# A minibinder for antibiotic biosynthesis monooxygenase

The starting design is an 85-residue minibinder that sets three helices and a loop against antibiotic biosynthesis monooxygenase from a Verrucomicrobiae bacterium.

Target: MLAIIVHIKAKPDCIEPLLEALADNAKHSNQEPGCHKWEYSRRLDDPTEFAIYEIYDDADAFQAHLDSDHFKRWFAVAPTLWESKESGRYEVL

Starting design: SLMTMIKQILYVILVAILMRLKDELAQMGDGPEARRRRRRIRRITNILDYLLDELMEDYFPPDEGGGEIREARRARRLARLAAAQ

The two are predicted to dock like this:
Amino acid sequence: MLAIIVHIKAKPDCIEPLLEALADNAKHSNQEPGCHKWEYSRRLDDPTEFAIYEIYDDADAFQAHLDSDHFKRWFAVAPTLWESKESGRYEVL
Amino acid sequence: SLMTMIKQILYVILVAILMRLKDELAQMGDGPEARRRRRRIRRITNILDYLLDELMEDYFPPDEGGGEIREARRARRLARLAAAQ
């Protein structure tokens, strides 16, 4: 299985719209047949930093996520809401 | 970069148009107007797929797997186009 781990540093004034975008993406992503998990968390010692943990069947399932309407809605707003973003692809052991 | 910002702005605009067209199509019966909406939706989706490929390269350089993601997306896009014909 494929894991995607994302770290987002939000612009301070953009936390609420980021949370709305995260909630929408999580709701719809967890309904994808190839998505096993789509979860987001806020850092305990820095309320402007967020992590996303995503698990897919494989690369094709991840591509189906990238093709989705809810991903398009997410990607239309999220880059305007963050100061920085880091992500990586991982094999589930 | 300025080019990445321009691509992102265009992506935002086209997503808004796409969602409006899909909402309109959902309220329509079959017919010529519905077929025109479906053609526009298809064209905009293809442009958004292209823009996403470009933006993924900008945000996720090849050493982070962006090249593999872009190649897979291109293959899926070509398969969808072939199936639509």

Binder helix 1 lies along the target's helical surface from Asp69 to Pro79, and helix 2 covers target Phe71 and Phe75. The following loop reaches target Lys85, while helix 3 forms salt bridges with target Asp67 and Arg89.

All structures and binding effects here are computed, not measured. Every swap is made in the binder, and each variant is compared with the running best.

## Helix 3 and the flanking helices

Q: Does arginine 73 to lysine weaken predicted binding?

A: No, it is predicted to be about equivalent. The salt bridge to target Asp67 gives way to a hydrogen bond with target Gln63, perhaps a fair trade.

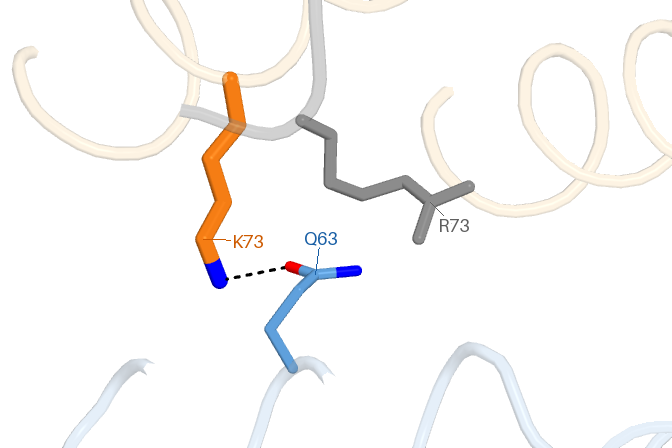
Arginine 73 to lysine beside target Gln63, with the old side chain gray, the new one orange and the target blue. Here and below, any dashes link polar atoms that lie close in one sampled model; the text follows the consensus of the predictions, so the two can differ.

Q: Would skipping arginine 73 to isoleucine mean missing a better design?

A: No, modelled binding is about the same. Isoleucine makes no lasting target contact, so neither the salt bridge nor lysine's hydrogen bond seems essential in this pose.

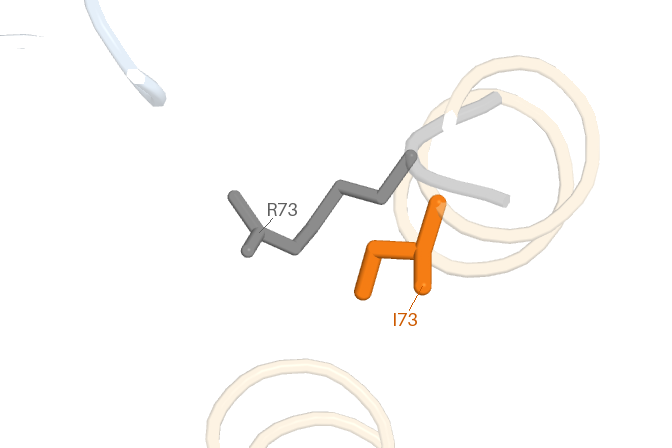
Arginine 73 to isoleucine, with no target residue near enough to draw.

Q: With glutamine 8 to asparagine, glutamate 68 to histidine and arginine 80 to glutamine, which way would binding move?

A: Downward, by prediction. The shorter Asn8 loses the hydrogen bond to target Phe75's backbone, and His68 loses the salt bridge to target Arg89. Position 80 has no stable contact either way. Both losses could matter, but the swaps are not separated.

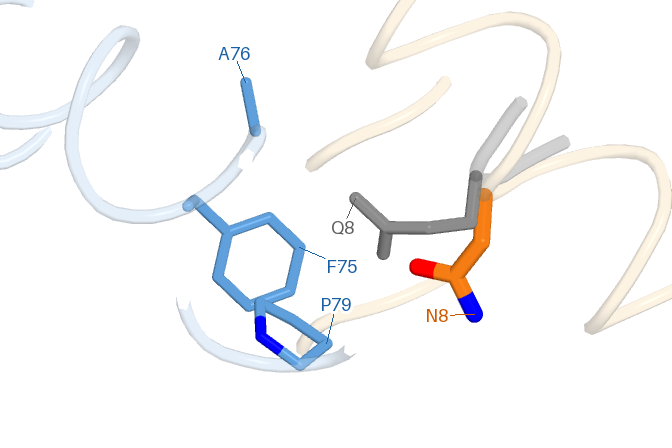
Glutamine 8 to asparagine near target Phe75, Ala76 and Pro79.

Q: Is arginine 40 to isoleucine expected to give a weaker binder?

A: No, a much stronger one is predicted, and it becomes the running best. Neither side chain at this helix 2 position holds onto the target, so direct contacts do not explain the gain. The pose shifts, however: binder Asp49 now hydrogen-bonds to target Gln63, and binder Met19 and Met56 meet target Lys72 and Phe71, respectively. The swap may act through how the binder sits.

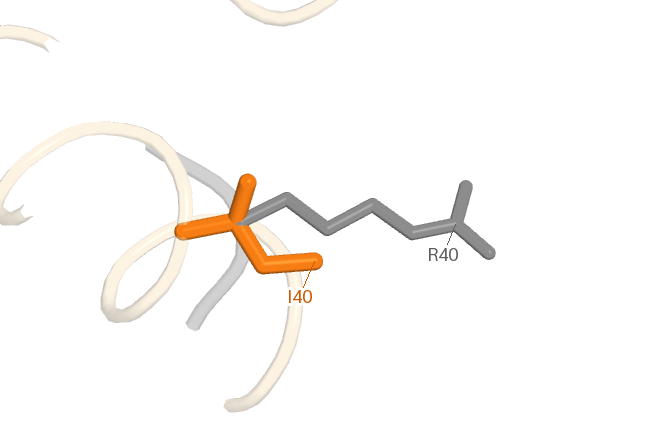
Arginine 40 to isoleucine, with no target residue close enough to show.

Q: Would dropping isoleucine 69 to tyrosine mean overlooking an improvement?

A: No, computed binding declines. Isoleucine only grazes target Arg89, whereas tyrosine rests against it and target Phe62 and Leu66. Yet the binder moves, losing contacts made by its Asp49, Met56 and Asp58. The larger ring may cost more elsewhere than it earns locally.

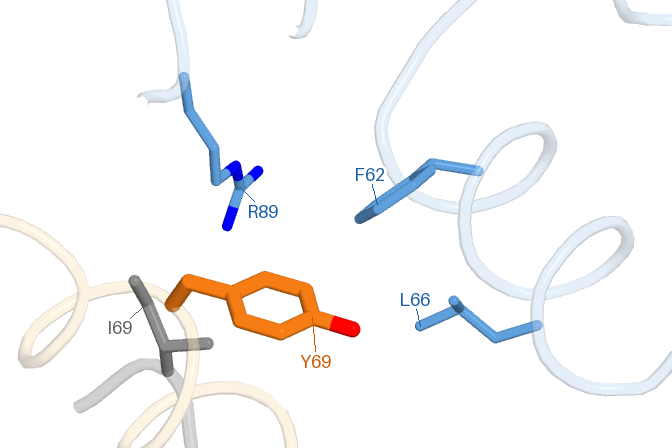
Isoleucine 69 to tyrosine with target Phe62, Leu66 and Arg89.

## Around helix 2 and the loop

Q: If the running best acquires aspartate 49 to glutamine, methionine 56 to leucine and arginine 80 to lysine, where does binding go?

A: Sharply downward in the prediction. Gln49 lacks the hydrogen bond to target Gln63, Leu56 keeps target Phe75 but loses Phe71, and Lys80 lacks the salt bridge that arginine now makes with target Asp67. Branched leucine may reach less well than flexible methionine, though no single swap can be blamed.

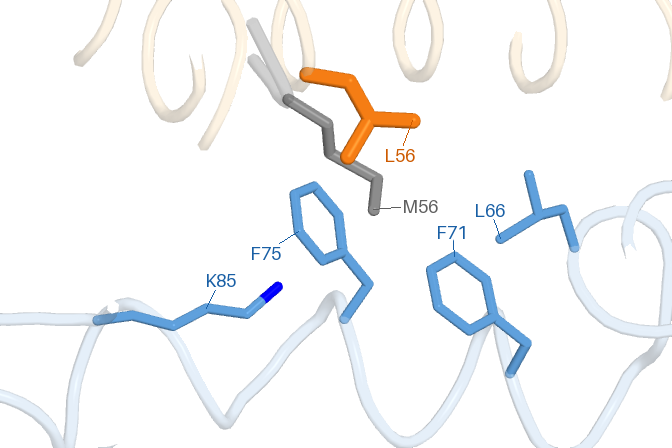
Methionine 56 to leucine among target Leu66, Phe71, Phe75 and Lys85.

Q: Might aspartate 58 to histidine weaken modelled binding?

A: Yes, it is predicted to be far weaker. Aspartate pairs its negative charge with target Lys85 and hydrogen-bonds to the backbone and side chain of target Ser87. Histidine keeps none of this, and the pose shifts.

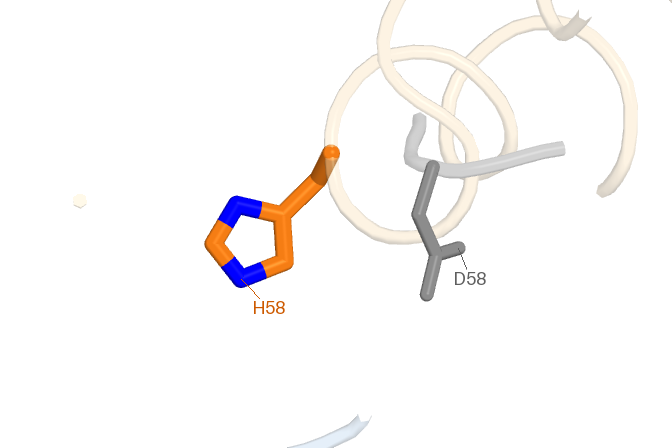
Aspartate 58 to histidine, with no target residue within drawing range.

Q: Would leaving out aspartate 58 to tyrosine sacrifice a better design?

A: No, predicted binding falls. Tyrosine also lets go of target Lys85 and Ser87. Both rings fare worse than aspartate, suggesting that this pose suits a small acidic group here.

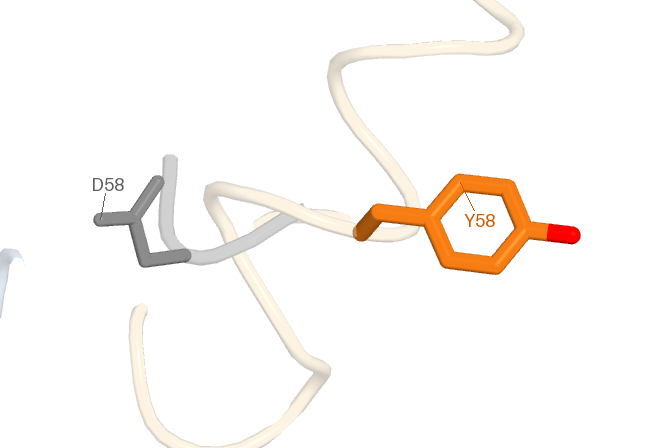
Aspartate 58 to tyrosine, with no target residue near enough to appear.

Q: Suppose we combine tyrosine 11 to glutamine, methionine 56 to glutamate and tyrosine 59 to phenylalanine. Which way does binding move?

A: Far downward, by prediction. No reliable pose emerges, so the new contacts are unknown. In the running best, binder Tyr11 and Met56 both touch target Phe75, and binder Tyr59 hydrogen-bonds to target Ser87. Polar or charged groups plausibly suit that aromatic patch poorly.

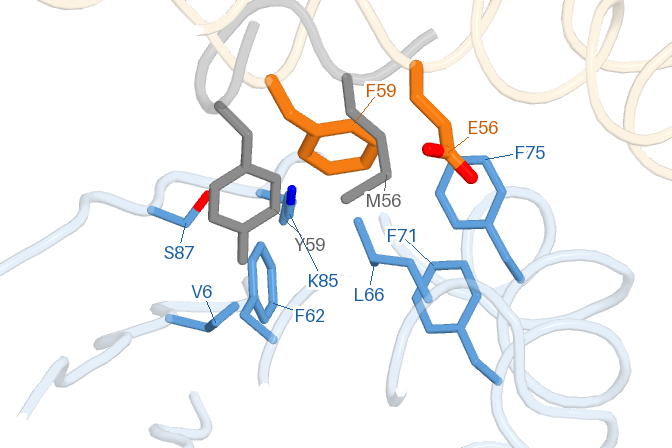
Tyrosine 59 to phenylalanine and methionine 56 to glutamate, overlaid on the earlier pose near target Phe62, Phe71, Phe75 and Ser87.

Q: Does tyrosine 59 to phenylalanine alone weaken computed binding?

A: Yes, a weaker binder is predicted. Tyrosine nestles against target Ile4, Phe62 and Ser87, hydrogen-bonding to the last. Phenylalanine instead lies on target Phe75 in a shifted pose, so the hydroxyl probably helps hold the loop in place.

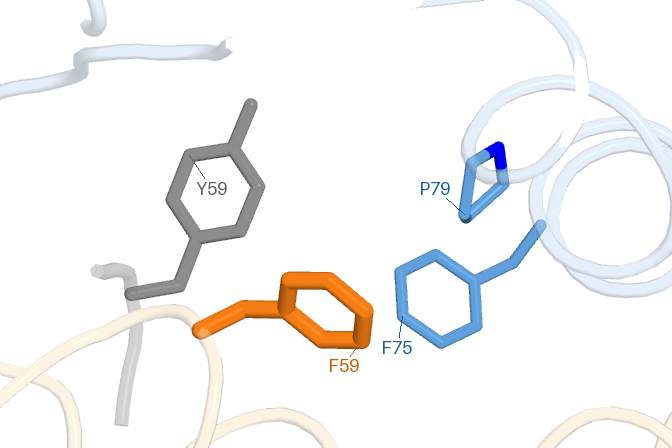
Tyrosine 59 to phenylalanine beside target Phe75 and Pro79.

## The target's helical face

Q: Would setting aside valine 15 to tyrosine mean missing a gain?

A: No, modelled binding drops steeply. Tyrosine retains valine's contacts with target Lys72 and Ala76 and adds target Arg73, but the pose changes and binder Leu18 and Met19 lose contacts. The ring may be too bulky for helix 1 to sit closely.

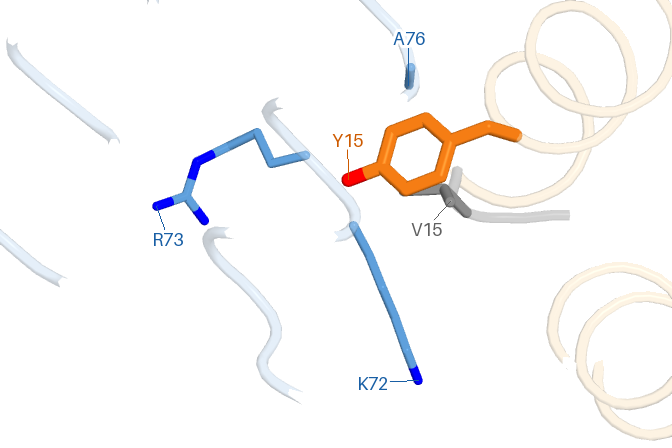
Valine 15 to tyrosine against target Lys72, Arg73 and Ala76.

Q: Where would arginine 76 to tyrosine take binding?

A: A long way down, according to the prediction. Both residues touch target Gln63, so that contact does not explain it. Removing a positive charge near target Asp67 may matter, as may the contacts lost by binder Asp49, Met56 and Asp58.

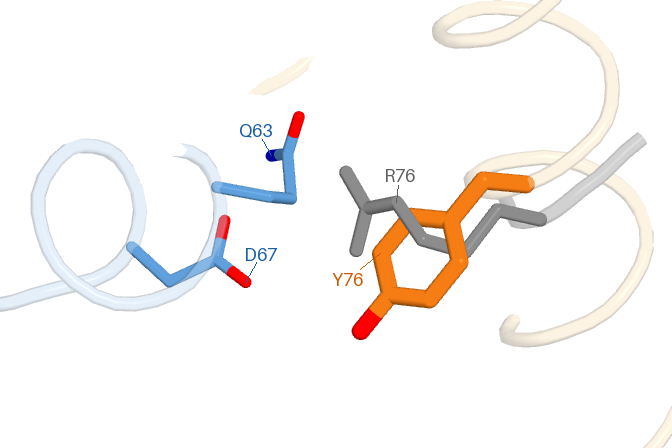
Arginine 76 to tyrosine near target Gln63 and Asp67.

Q: Do glutamine 8 to arginine, isoleucine 44 to leucine and leucine 52 to glutamine weaken predicted binding?

A: No, they are predicted to strengthen it, and all three join Ile40 in the running best. Arg8 preserves the hydrogen bond to target Phe75's backbone and the contact with target Pro79. Position 44 stays off the interface. Gln52 still lies against target Phe71 and Phe75, but hydrogen-bonds to the backbone of target Leu66, which leucine merely touched. That bond may help, though the pose also shifts and the credit belongs to the set.

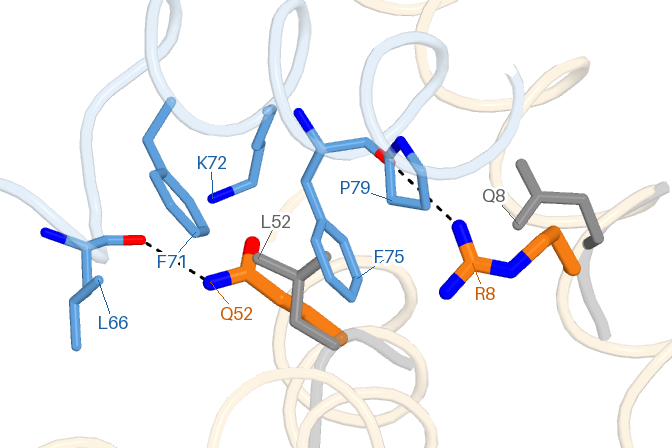
Leucine 52 to glutamine and glutamine 8 to arginine with target Leu66, Phe71, Lys72, Phe75 and Pro79.

## The target's acidic patch and strand

Q: Would passing over lysine 22 to histidine, arginine 73 to glutamate and arginine 80 to leucine forfeit an improvement?

A: No, computed binding declines greatly. His22 has a hydrogen bond in place of the salt bridge to target Asp69, while binder Glu73 and Leu80 both lose bridges to target Asp67. Position 73 tolerates swaps in the starting design, but removing several positive charges and adding a negative one probably mismatches this acidic patch.

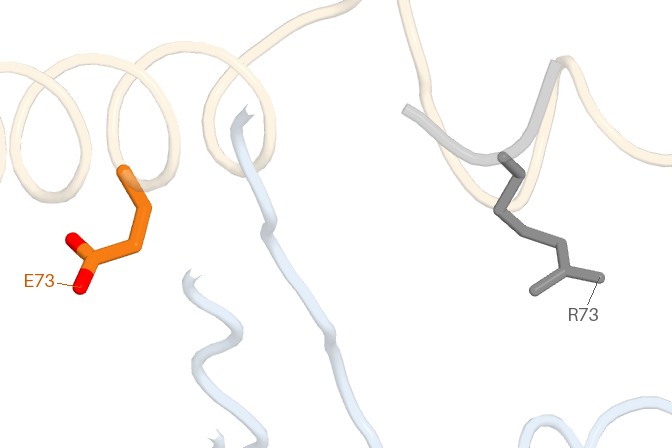
Arginine 73 to glutamate, with no target residue close enough to include.

Q: If the running best takes leucine 48 to glutamine, phenylalanine 60 to aspartate and alanine 72 to glutamate, how does binding move?

A: Steeply downward in the model. Gln48 turns a glancing contact with target Lys72 into a hydrogen bond. Binder Asp60 bonds to target Lys85 and Ser87, giving up phenylalanine's cover of target Phe62 and Leu66, and binder Glu72 loses target Gln63. The new polar bonds apparently cannot repay the lost packing, though each swap's share is unknown.

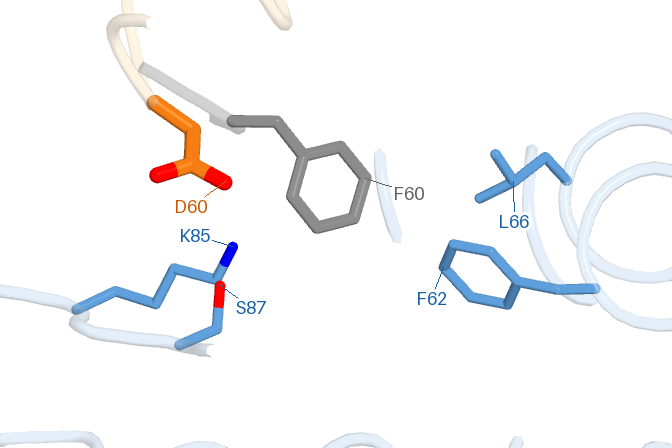
Phenylalanine 60 to aspartate among target Phe62, Leu66, Lys85 and Ser87.

Q: Is glutamate 64 to alanine expected to weaken binding?

A: Yes, predicted binding is weaker. Glutamate lies along target Glu86 and Ser87, hydrogen-bonding to the serine's backbone and side chain. Alanine offers only a backbone hydrogen bond to target Arg89, so the longer polar side chain likely anchors the loop.

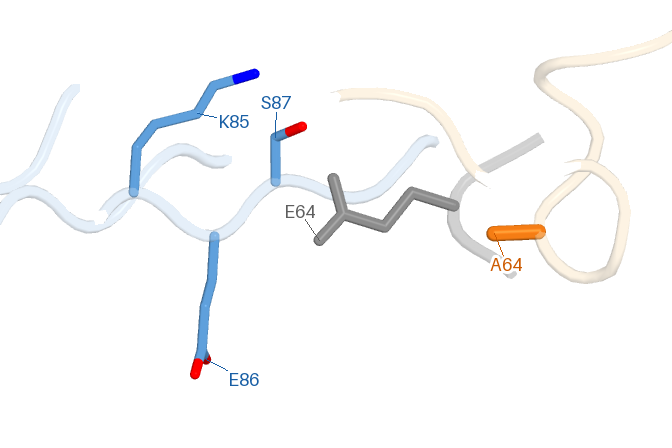
Glutamate 64 to alanine beside target Lys85, Glu86 and Ser87.

## The whole interface

The overall best carries Arg8, Ile40, Leu44 and Gln52. It has a confidently modelled interface and is predicted to bind far better than the start.

Final design: SLMTMIKRILYVILVAILMRLKDELAQMGDGPEARRRRRIIRRLTNILDYLQDELMEDYFPPDEGGGEIREARRARRLARLAAAQ

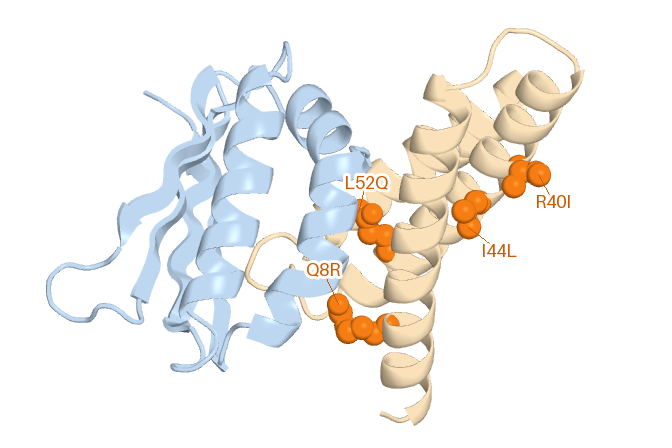
The final complex, with the target pale blue, the binder pale orange and side chains that differ from the start as orange spheres.

The predictions favor covering target Phe62, Leu66, Phe71 and Phe75 with nonpolar and aromatic side chains, here binder Leu55, Met56, Tyr59, Phe60 and Ile69. They prefer tyrosine to phenylalanine at 59 and favor isoleucine over arginine at 40, apparently indirectly. Binder Arg8 and Gln52, favored as a set with Leu44, supply hydrogen bonds to the target's backbone.

Around that core, the predictions favor positive charges at binder positions 22, 73, 76 and 80, facing target Asp60, Asp67 and Asp69. They also favor an acidic loop residue that hydrogen-bonds to target Ser87: Asp58 in an earlier pose, Glu64 in the final one. They argue against tyrosine at binder positions 15, 58, 69 and 76, stripping several positive charges at once, and swap combinations that put acidic groups into the hydrophobic core.